Side-chain swaps in a minibinder against an XRE family regulator

The starting design is a 70-residue minibinder, two helices joined by a loop, with no reliably predicted way of sitting on its target, an XRE family transcriptional regulator from Rhodanobacteraceae. All structures and binding effects here are computed, so experiments might show something different.

Target: MKRKGIHSAEHRELVSLLFDLRRQADLTQAEAADALGRPQTYVSAVEVGRRGVDLLQIREFCAIYDVSFPEFAEHYEKRLMTATSQERPPRLSTRKRGAAKKVSRSKTAKGTPKGK

Starting binder: HINFSEEVRRRLRDYLVNIIPLAEYLIEVAEEPVEEEEEEYRERLIRRILEEIQESLREMIRLIREAAAQ

Predicted starting complex, target first:
């Protein structure tokens, strides 16, 4: 098996997204590491792809960057599709169709227990 | 006059411990055979690794200057 020092497209997009999320959270590597309870070398190694991350570690990053895991997954998949030269023709008709959810005013429920 | 608190000593050591593996990784990345499609990524990765090293050095210098100014 030949060794490749360059990451797969899947790995490259993962570390690129983690880097961008840290910057968007306005955190230095030292600050992110402190929030994770890990040394700065951990964050540095992850972001340059020297250290891999598992699902639990990704969840930790999401928590400190204030991004939900489904949100992270959506961003990651979009980046990966672009990086693998997949073209996704935009689906039209996302013309907003009243995204406002219609809130039915609920009447005041009765039930005023009088305590004493 | 120069007092390195325990926290500053630990931070300096952490930066140094970070730099050596980054330099070793830089060498591995630079020497790994890659396909033409990956050359741009390799160059970008090398640059990112160098930037990480530079940032660690700047932080070390800042910590030392602050301790010396006390």
């Amino acid at each position: 098996m030949k060794r490749k020092g360059i990451h797969s497209a899947e790995h490259r997009e993962l570390v690129s997204l983690l880097f961008d999320l840290r910057r968007q959270a306005d955190l230095t590597q030292a600050e992110a590491a402190d929030a994770l309870g890990r040394p700065q070398t951990y964050v540095s190694a992850v972001e340059v792809g020297r250290r891999g991350v598992d699902l639990l570690q990704i969840r930790e990053f999401c928590a400190i960057y204030d991004v939900s895991f489904p949100e992270f997954a959506e961003h990651y998949e979009k980046r990966l599709m672009t990086a693998t030269s997949q073209e996704r023709p935009p689906r039209l008709s996302t013309r907003k169709r009243g995204a406002a959810k219609k809130v039915s005013r609920s009447k005041t429920a009765k039930g005023t227990p009088k305590g004493k | 006059h120069i007092n390195f608190s325990e926290e500053v000593r630990r931070r300096l050591r952490d930066y140094l411990v970070n730099i050596i593996p980054l330099a070793e990784y830089l060498i591995e990345v630079a020497e790994e055979p890659v396909e033409e499609e990956e050359e741009e990524y390799r160059e970008r990765l090398i640059r990112r690794i160098l930037e990480e090293i530079q940032e660690s050095l700047r932080e070390m210098i800042r910590l030392i200057r602050e301790a010396a100014a006390q």

Each variant is made from and compared with the reference, meaning the best design so far. Residues belong to the binder unless marked as the target's.

The first variant is D14N/P21D/E38Q, and it is predicted to bind about as tightly as the start. These polar swaps in the first helix and loop still give no dependable placement, so there are no contacts to compare. The start remains the reference.

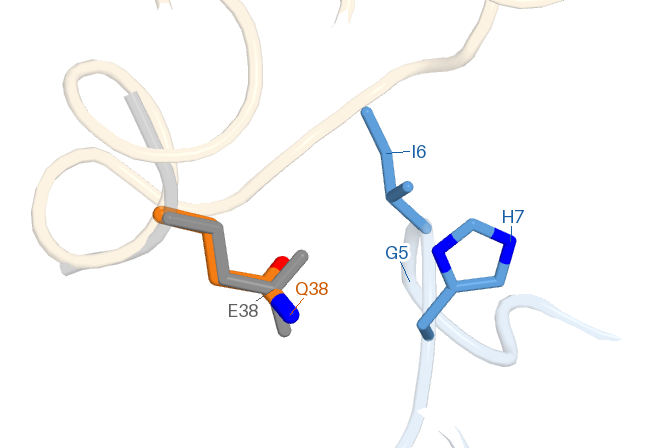
E38Q near target Gly5, Ile6 and His7, with the old binder laid onto the new pose (old side chain gray, new orange, target residues blue). In every panel, a dashed line is a polar contact in that particular model; some don't hold up in repeat predictions, and the text doesn't count them.

For D14E/P21I/E51F, the computed verdict is beneficial. The binder now takes a definite pose, with Ile21 against target Thr41, while Glu14 and Phe51 have no steady partner. Replacing proline may regularize the first helix as well as add a nonpolar contact, though the three swaps can't be separated. All carry forward into the new reference.

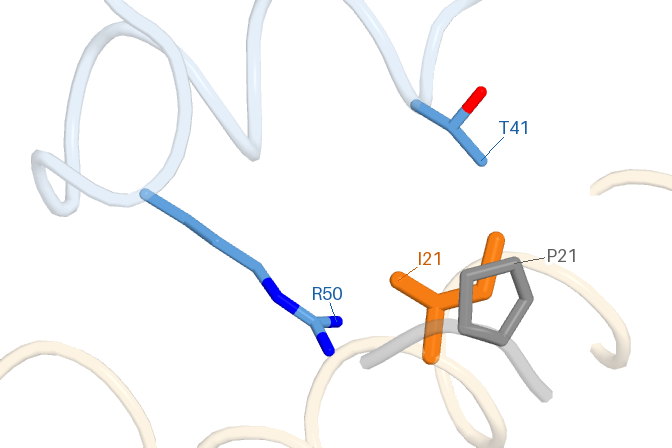
P21I with target Thr41 and Arg50.

Should Y25Q be made, recognition of the target is expected to deteriorate. Tyr25, in the first helix, hydrogen-bonds to target His7 and lies against target Val48 and Arg50. With glutamine the pose becomes uncertain. Glutamine can still hydrogen-bond, so the ring's broad packing surface is probably what is missed.

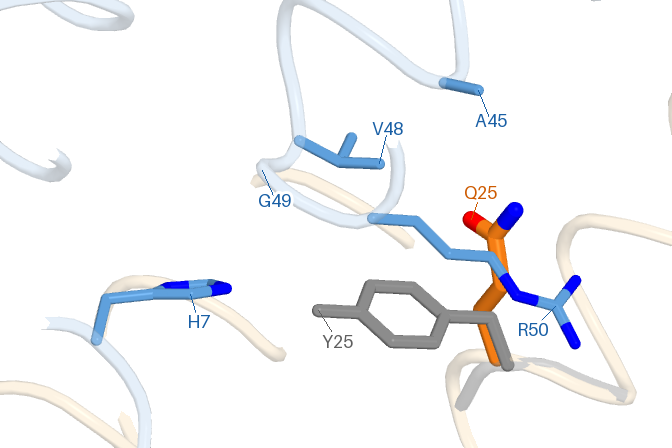
Y25Q laid onto the reference pose, with target His7, Val48 and Arg50.

With E28Y/E40V, the modelled grip on the target is worse. Glu28 in the first helix forms a salt bridge with target Arg50, whereas Glu40 in the second has no steady contact. The variant has no trustworthy pose, plausibly because tyrosine can't supply that charge pair, although E40V may contribute.

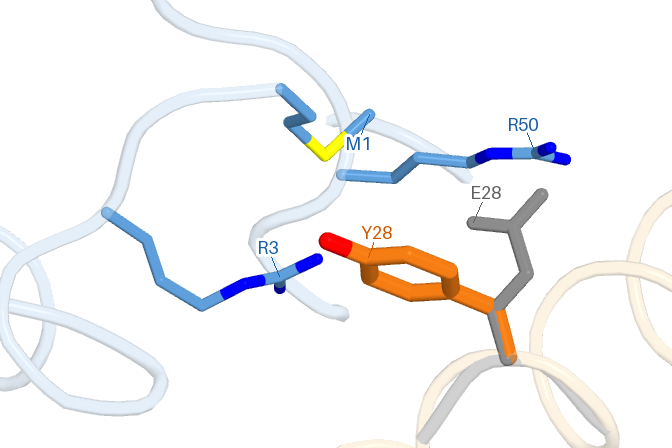
E28Y laid onto the reference pose, with target Met1, Arg3 and Arg50.

The model says I21D/L22Y/E52Q weakens the interface. Aspartate puts a charge where Ile21 meets target Thr41, and tyrosine adds bulk where Leu22 grazes target Ser44 and Val48. Glutamine neutralizes Glu52, which pairs with target Arg22 but also sits near target Glu47. No clear pose survives, and the blame can't be assigned to one swap.

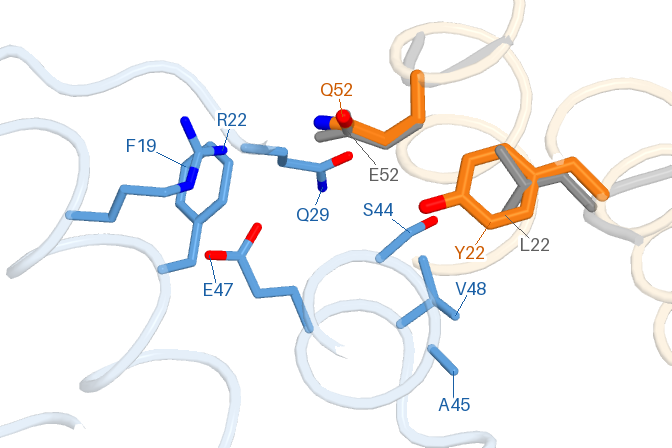
E52Q and L22Y laid onto the reference pose, with target Arg22, Gln29, Ser44, Glu47 and Val48.

Relative to the reference, L22G/E28K/R42L makes the predicted interaction far weaker. Leu22 and Arg42 make only glancing contacts, but Glu28 has its bridge to target Arg50. Lysine there would face a like charge, and glycine tends to loosen a helix, so either could explain why the binder no longer settles into place.

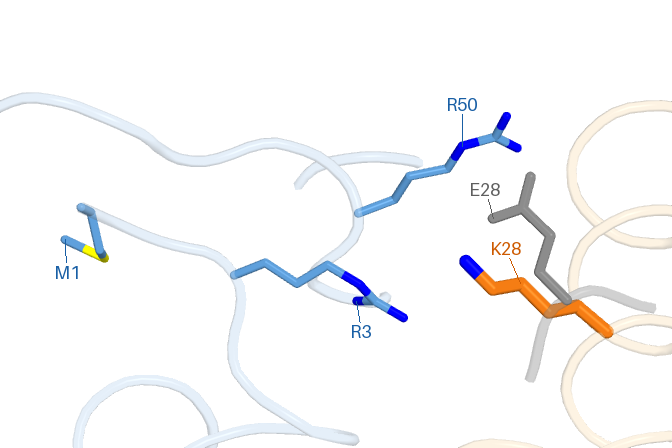
E28K with target Met1, Arg3 and Arg50.

Next comes Y41E/I49Y, predicted to bind about as tightly as the reference. In the second helix, Glu41 keeps the tyrosine's contacts with target Ile6 and Arg12, trading a hydrogen bond to target His7 for a salt bridge to that arginine. Meanwhile Glu38 loses its own bridge to it, so the changes may cancel. Tyr49 rests on target Val48 as isoleucine does. Neither swap is kept.

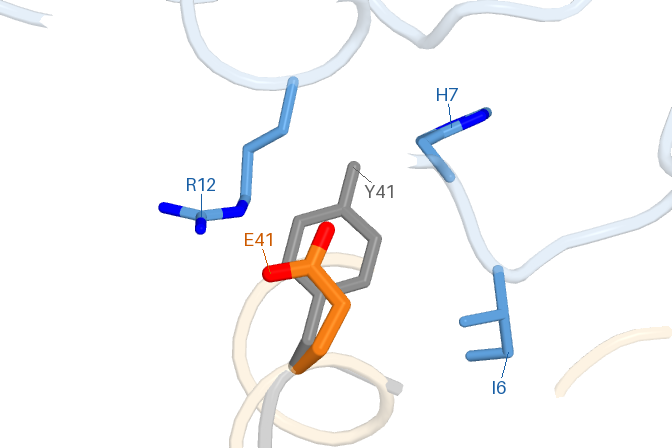
Y41E with target Ile6, His7 and Arg12.

On E52S, the model's verdict is strongly beneficial. Glu52, in the second helix, bridges to target Arg22 and hydrogen-bonds to target Gln29, but lies close to the negative target Glu47. Serine keeps the hydrogen bond, while Glu55 takes over the salt bridge and bonds to the backbone of target Gln29. The small neutral side chain likely relieves repulsion and lets the helix seat better. This becomes the reference.

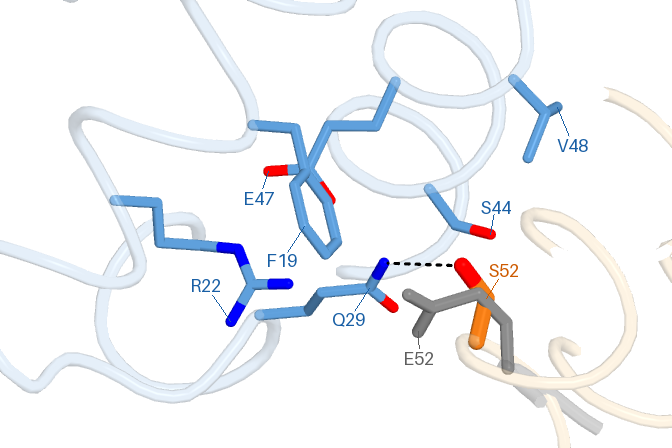
E52S with target Arg22, Gln29 and Glu47.

Make L22V/F51I, and predicted recognition deteriorates. In the current reference, Leu22 leans on target Val48, and Phe51 in the second helix lies against target Phe19 and Arg23. Val22 only brushes target Ser44, and Ile51 reaches just the phenylalanine. The bridge from Glu28 to target Arg50 also goes. Both smaller side chains appear to cover less of the surface.

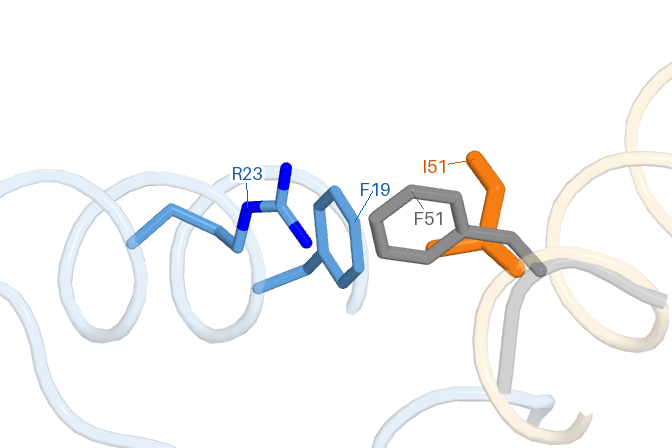
F51I with target Phe19 and Arg23.

With V17A/E37L, the binder is expected to grip better. Ala17 in the first helix gives up a faint contact with target Thr41, and Leu37 in the loop gains one with target His7. The pose shifts, bringing Arg48 against target Ser16 and taking Tyr41 and Leu45 off target His7. These contacts don't clearly explain the gain. Both swaps join the reference.

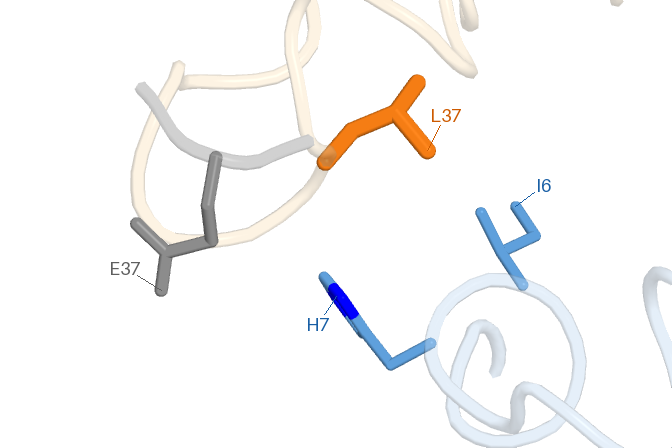
E37L near target Ile6 and His7, with the old binder laid onto the new pose.

According to the model, L22F/R48K greatly weakens the interface. Arg48, in the second helix, lies along target Ser16 and Phe19 and hydrogen-bonds to the backbone of target Glu47. The variant can't be placed reliably. Lysine keeps the charge but lacks arginine's flat, hydrogen-bonding head, which may matter here, though phenylalanine could also crowd the spot beside target Ser44 and Val48.

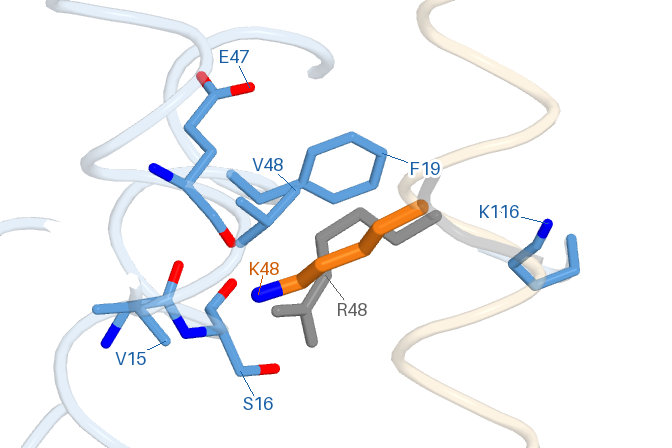
R48K laid onto the reference pose, with target Ser16, Phe19 and Glu47.

Compared with the reference, L16S gives a weaker computed interaction. Neither side chain at this first-helix position touches the target steadily, so the contacts offer no explanation. Leucine may support the binder's own fold better than a small polar residue can.

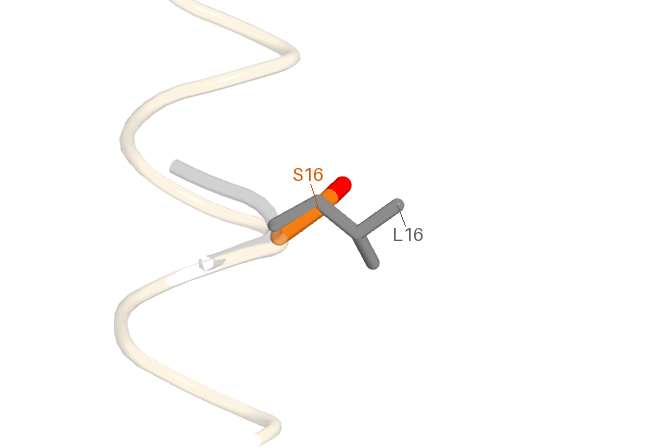
L16S, with no target residue close enough to draw.

The variant now under test is N18K/E36Y/Y41Q, and it is modelled as a far looser binder. Asn18, in the first helix, hydrogen-bonds to target Gln29 and Ser44 and nestles against target Gln40 and Thr41. Glu36 skims target His7, and Tyr41 rests on target Arg12. The pose is now unresolved. A long, charged lysine probably fits the asparagine's niche poorly, but that swap isn't tested alone.

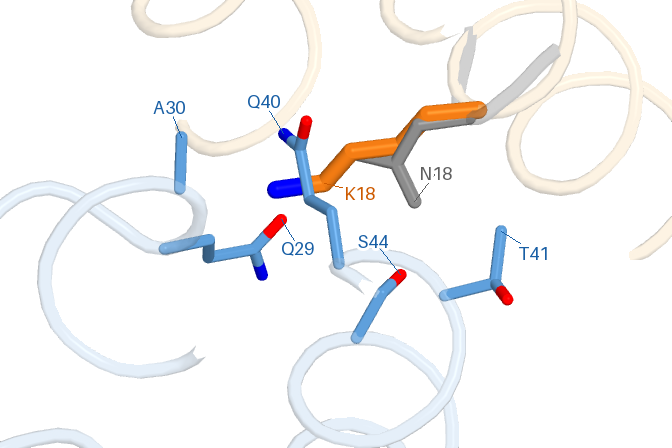
N18K laid onto the reference pose, with target Gln29, Gln40, Thr41 and Ser44.

E14T/R48F is predicted to be severely detrimental. Glu14 only grazes target Gln40, while Arg48 provides both packing and a bond to the backbone of target Glu47, which a phenyl ring can't make. Again no dependable pose emerges. That casts suspicion on losing the arginine, although threonine could also disturb the first helix.

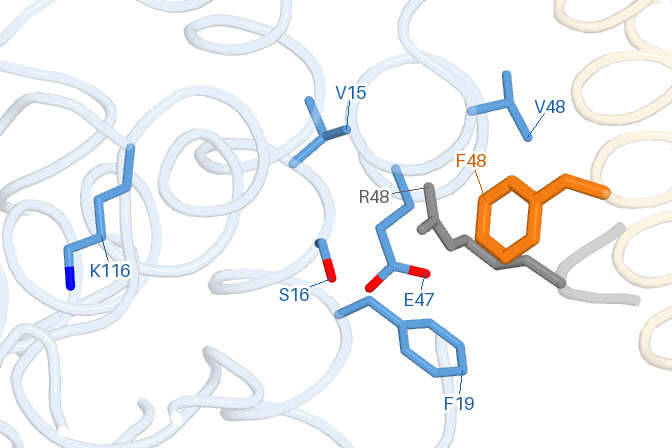
R48F with target Ser16, Phe19 and Glu47.

If R47E/E59N/A68L is made, recognition is expected to fall sharply. All three lie in the second helix. Glu59 sits against target Thr28, which Asn59 hardly reaches, while positions 47 and 68 have no steady contact before or after. Leu22 even gains packing against target Val48. Such modest changes don't account for so large a drop.

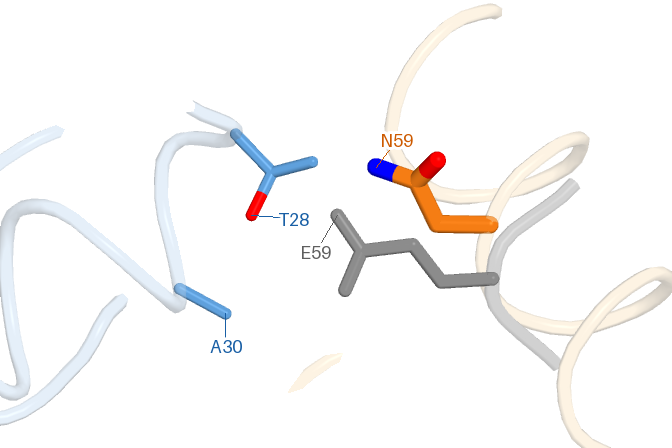
E59N with target Thr28 and Ala30.

With E32N/L37F/F51E, the computed grip is far worse. Glu51 merely skims target Phe19 and Arg23, where Phe51 packs, and Asn18 loses its bond to target Gln29. In the loop, position 32 stays out of contact and Phe37 loses leucine's light touch on target His7. A carboxylate seems a poor substitute for a ring here, even near an arginine, though the loop swaps may share the blame.

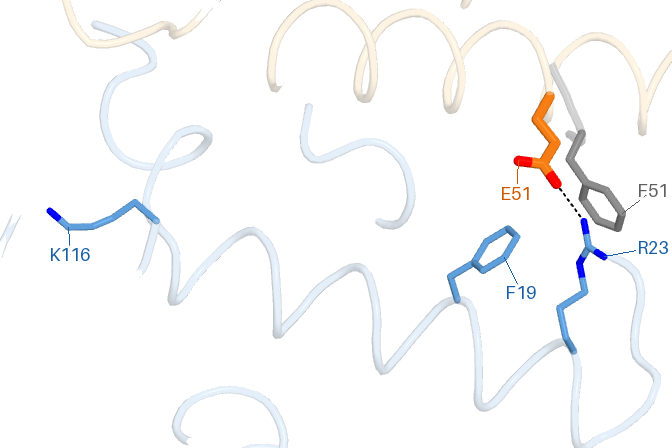
F51E with target Phe19, Arg23 and Lys116.

The model has I49A weakening the interface drastically. Ile49, in the second helix, presses on target Val48, and alanine falls short of it. Leu45 also comes off that valine, and Arg48 loses its bond to the backbone of target Glu47. Since tyrosine is tolerated at position 49 in the earlier Y41E/I49Y, the need seems to be for enough bulk to reach the target.

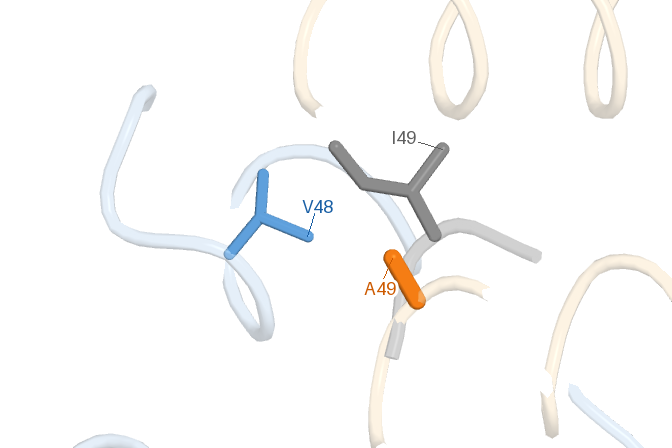
I49A with target Val48.

Against the reference, Y25W/E55D/E59D makes the predicted interaction weaker. Trp25 adds target Ser44 and Ala45 to the tyrosine's contacts. However, Asp55 loses the glutamate's hold on target Arg22, Thr28 and Gln29, and Asp59 scarcely meets target Thr28. Both keep their charge but are one carbon shorter, which suggests that lost reach outweighs anything the larger ring offers.

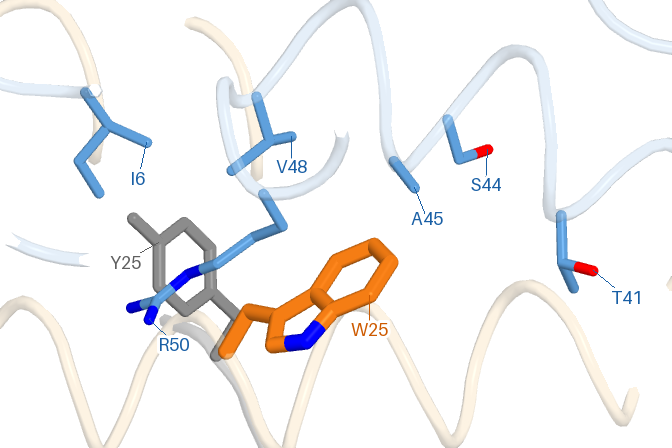
Y25W with target Ser44, Ala45, Val48 and Arg50.

The best design overall is the start plus D14E/V17A/P21I/E37L/E51F/E52S. It has a confidently modelled interface and is predicted to bind far better than the start.

Final binder: HINFSEEVRRRLREYLANIIILAEYLIEVAEEPVEELEEEYRERLIRRILFSIQESLREMIRLIREAAAQ

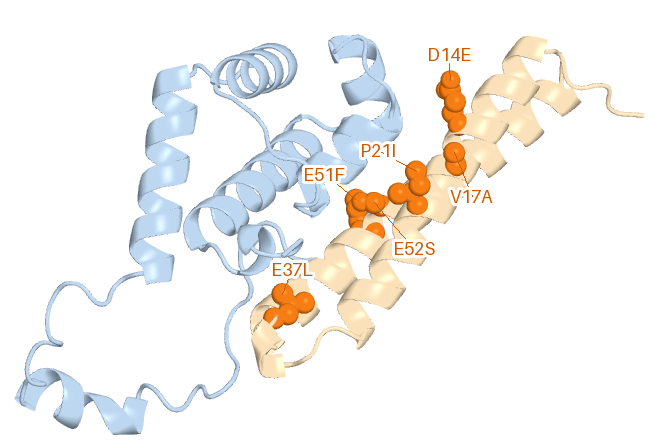
The whole final complex, with the target pale blue, the binder pale orange and side chains that differ from the start as orange spheres.

For this target, the predictions favor substantial nonpolar or aromatic side chains around target Val48, supplied by Tyr25, Leu45 and Ile49, with single swaps supporting positions 25 and 49. They also favor Ile21 against target Thr41 and a ring at position 51 against target Phe19 and Arg23, though that evidence comes from combined swaps.

Among the polar contacts, the clearest predicted preference is for small, neutral Ser52, which bonds to target Gln29 without putting a negative charge beside target Glu47. The favored design also keeps Asn18 bonded to target Gln29 and Ser44, Arg48 reaching the backbone of target Glu47, and full-length glutamates at 55 and 59 along the patch formed by target Arg22 and Thr28. Arg11 and Glu38 add salt bridges to target Asp34 and Arg12, Tyr41 rests on that arginine, and Ser56 bonds to target Gln40, but their individual worth is untested.

The predictions argue against shrinking the packing residues or making them charged, and against assuming that the same charge means the same job, as with lysine for Arg48 or aspartate for Glu55. They also favor leaving Leu16, Leu22 and Glu28 alone, since every variant that changes one of them fares worse, even though none is a main contact in the final complex.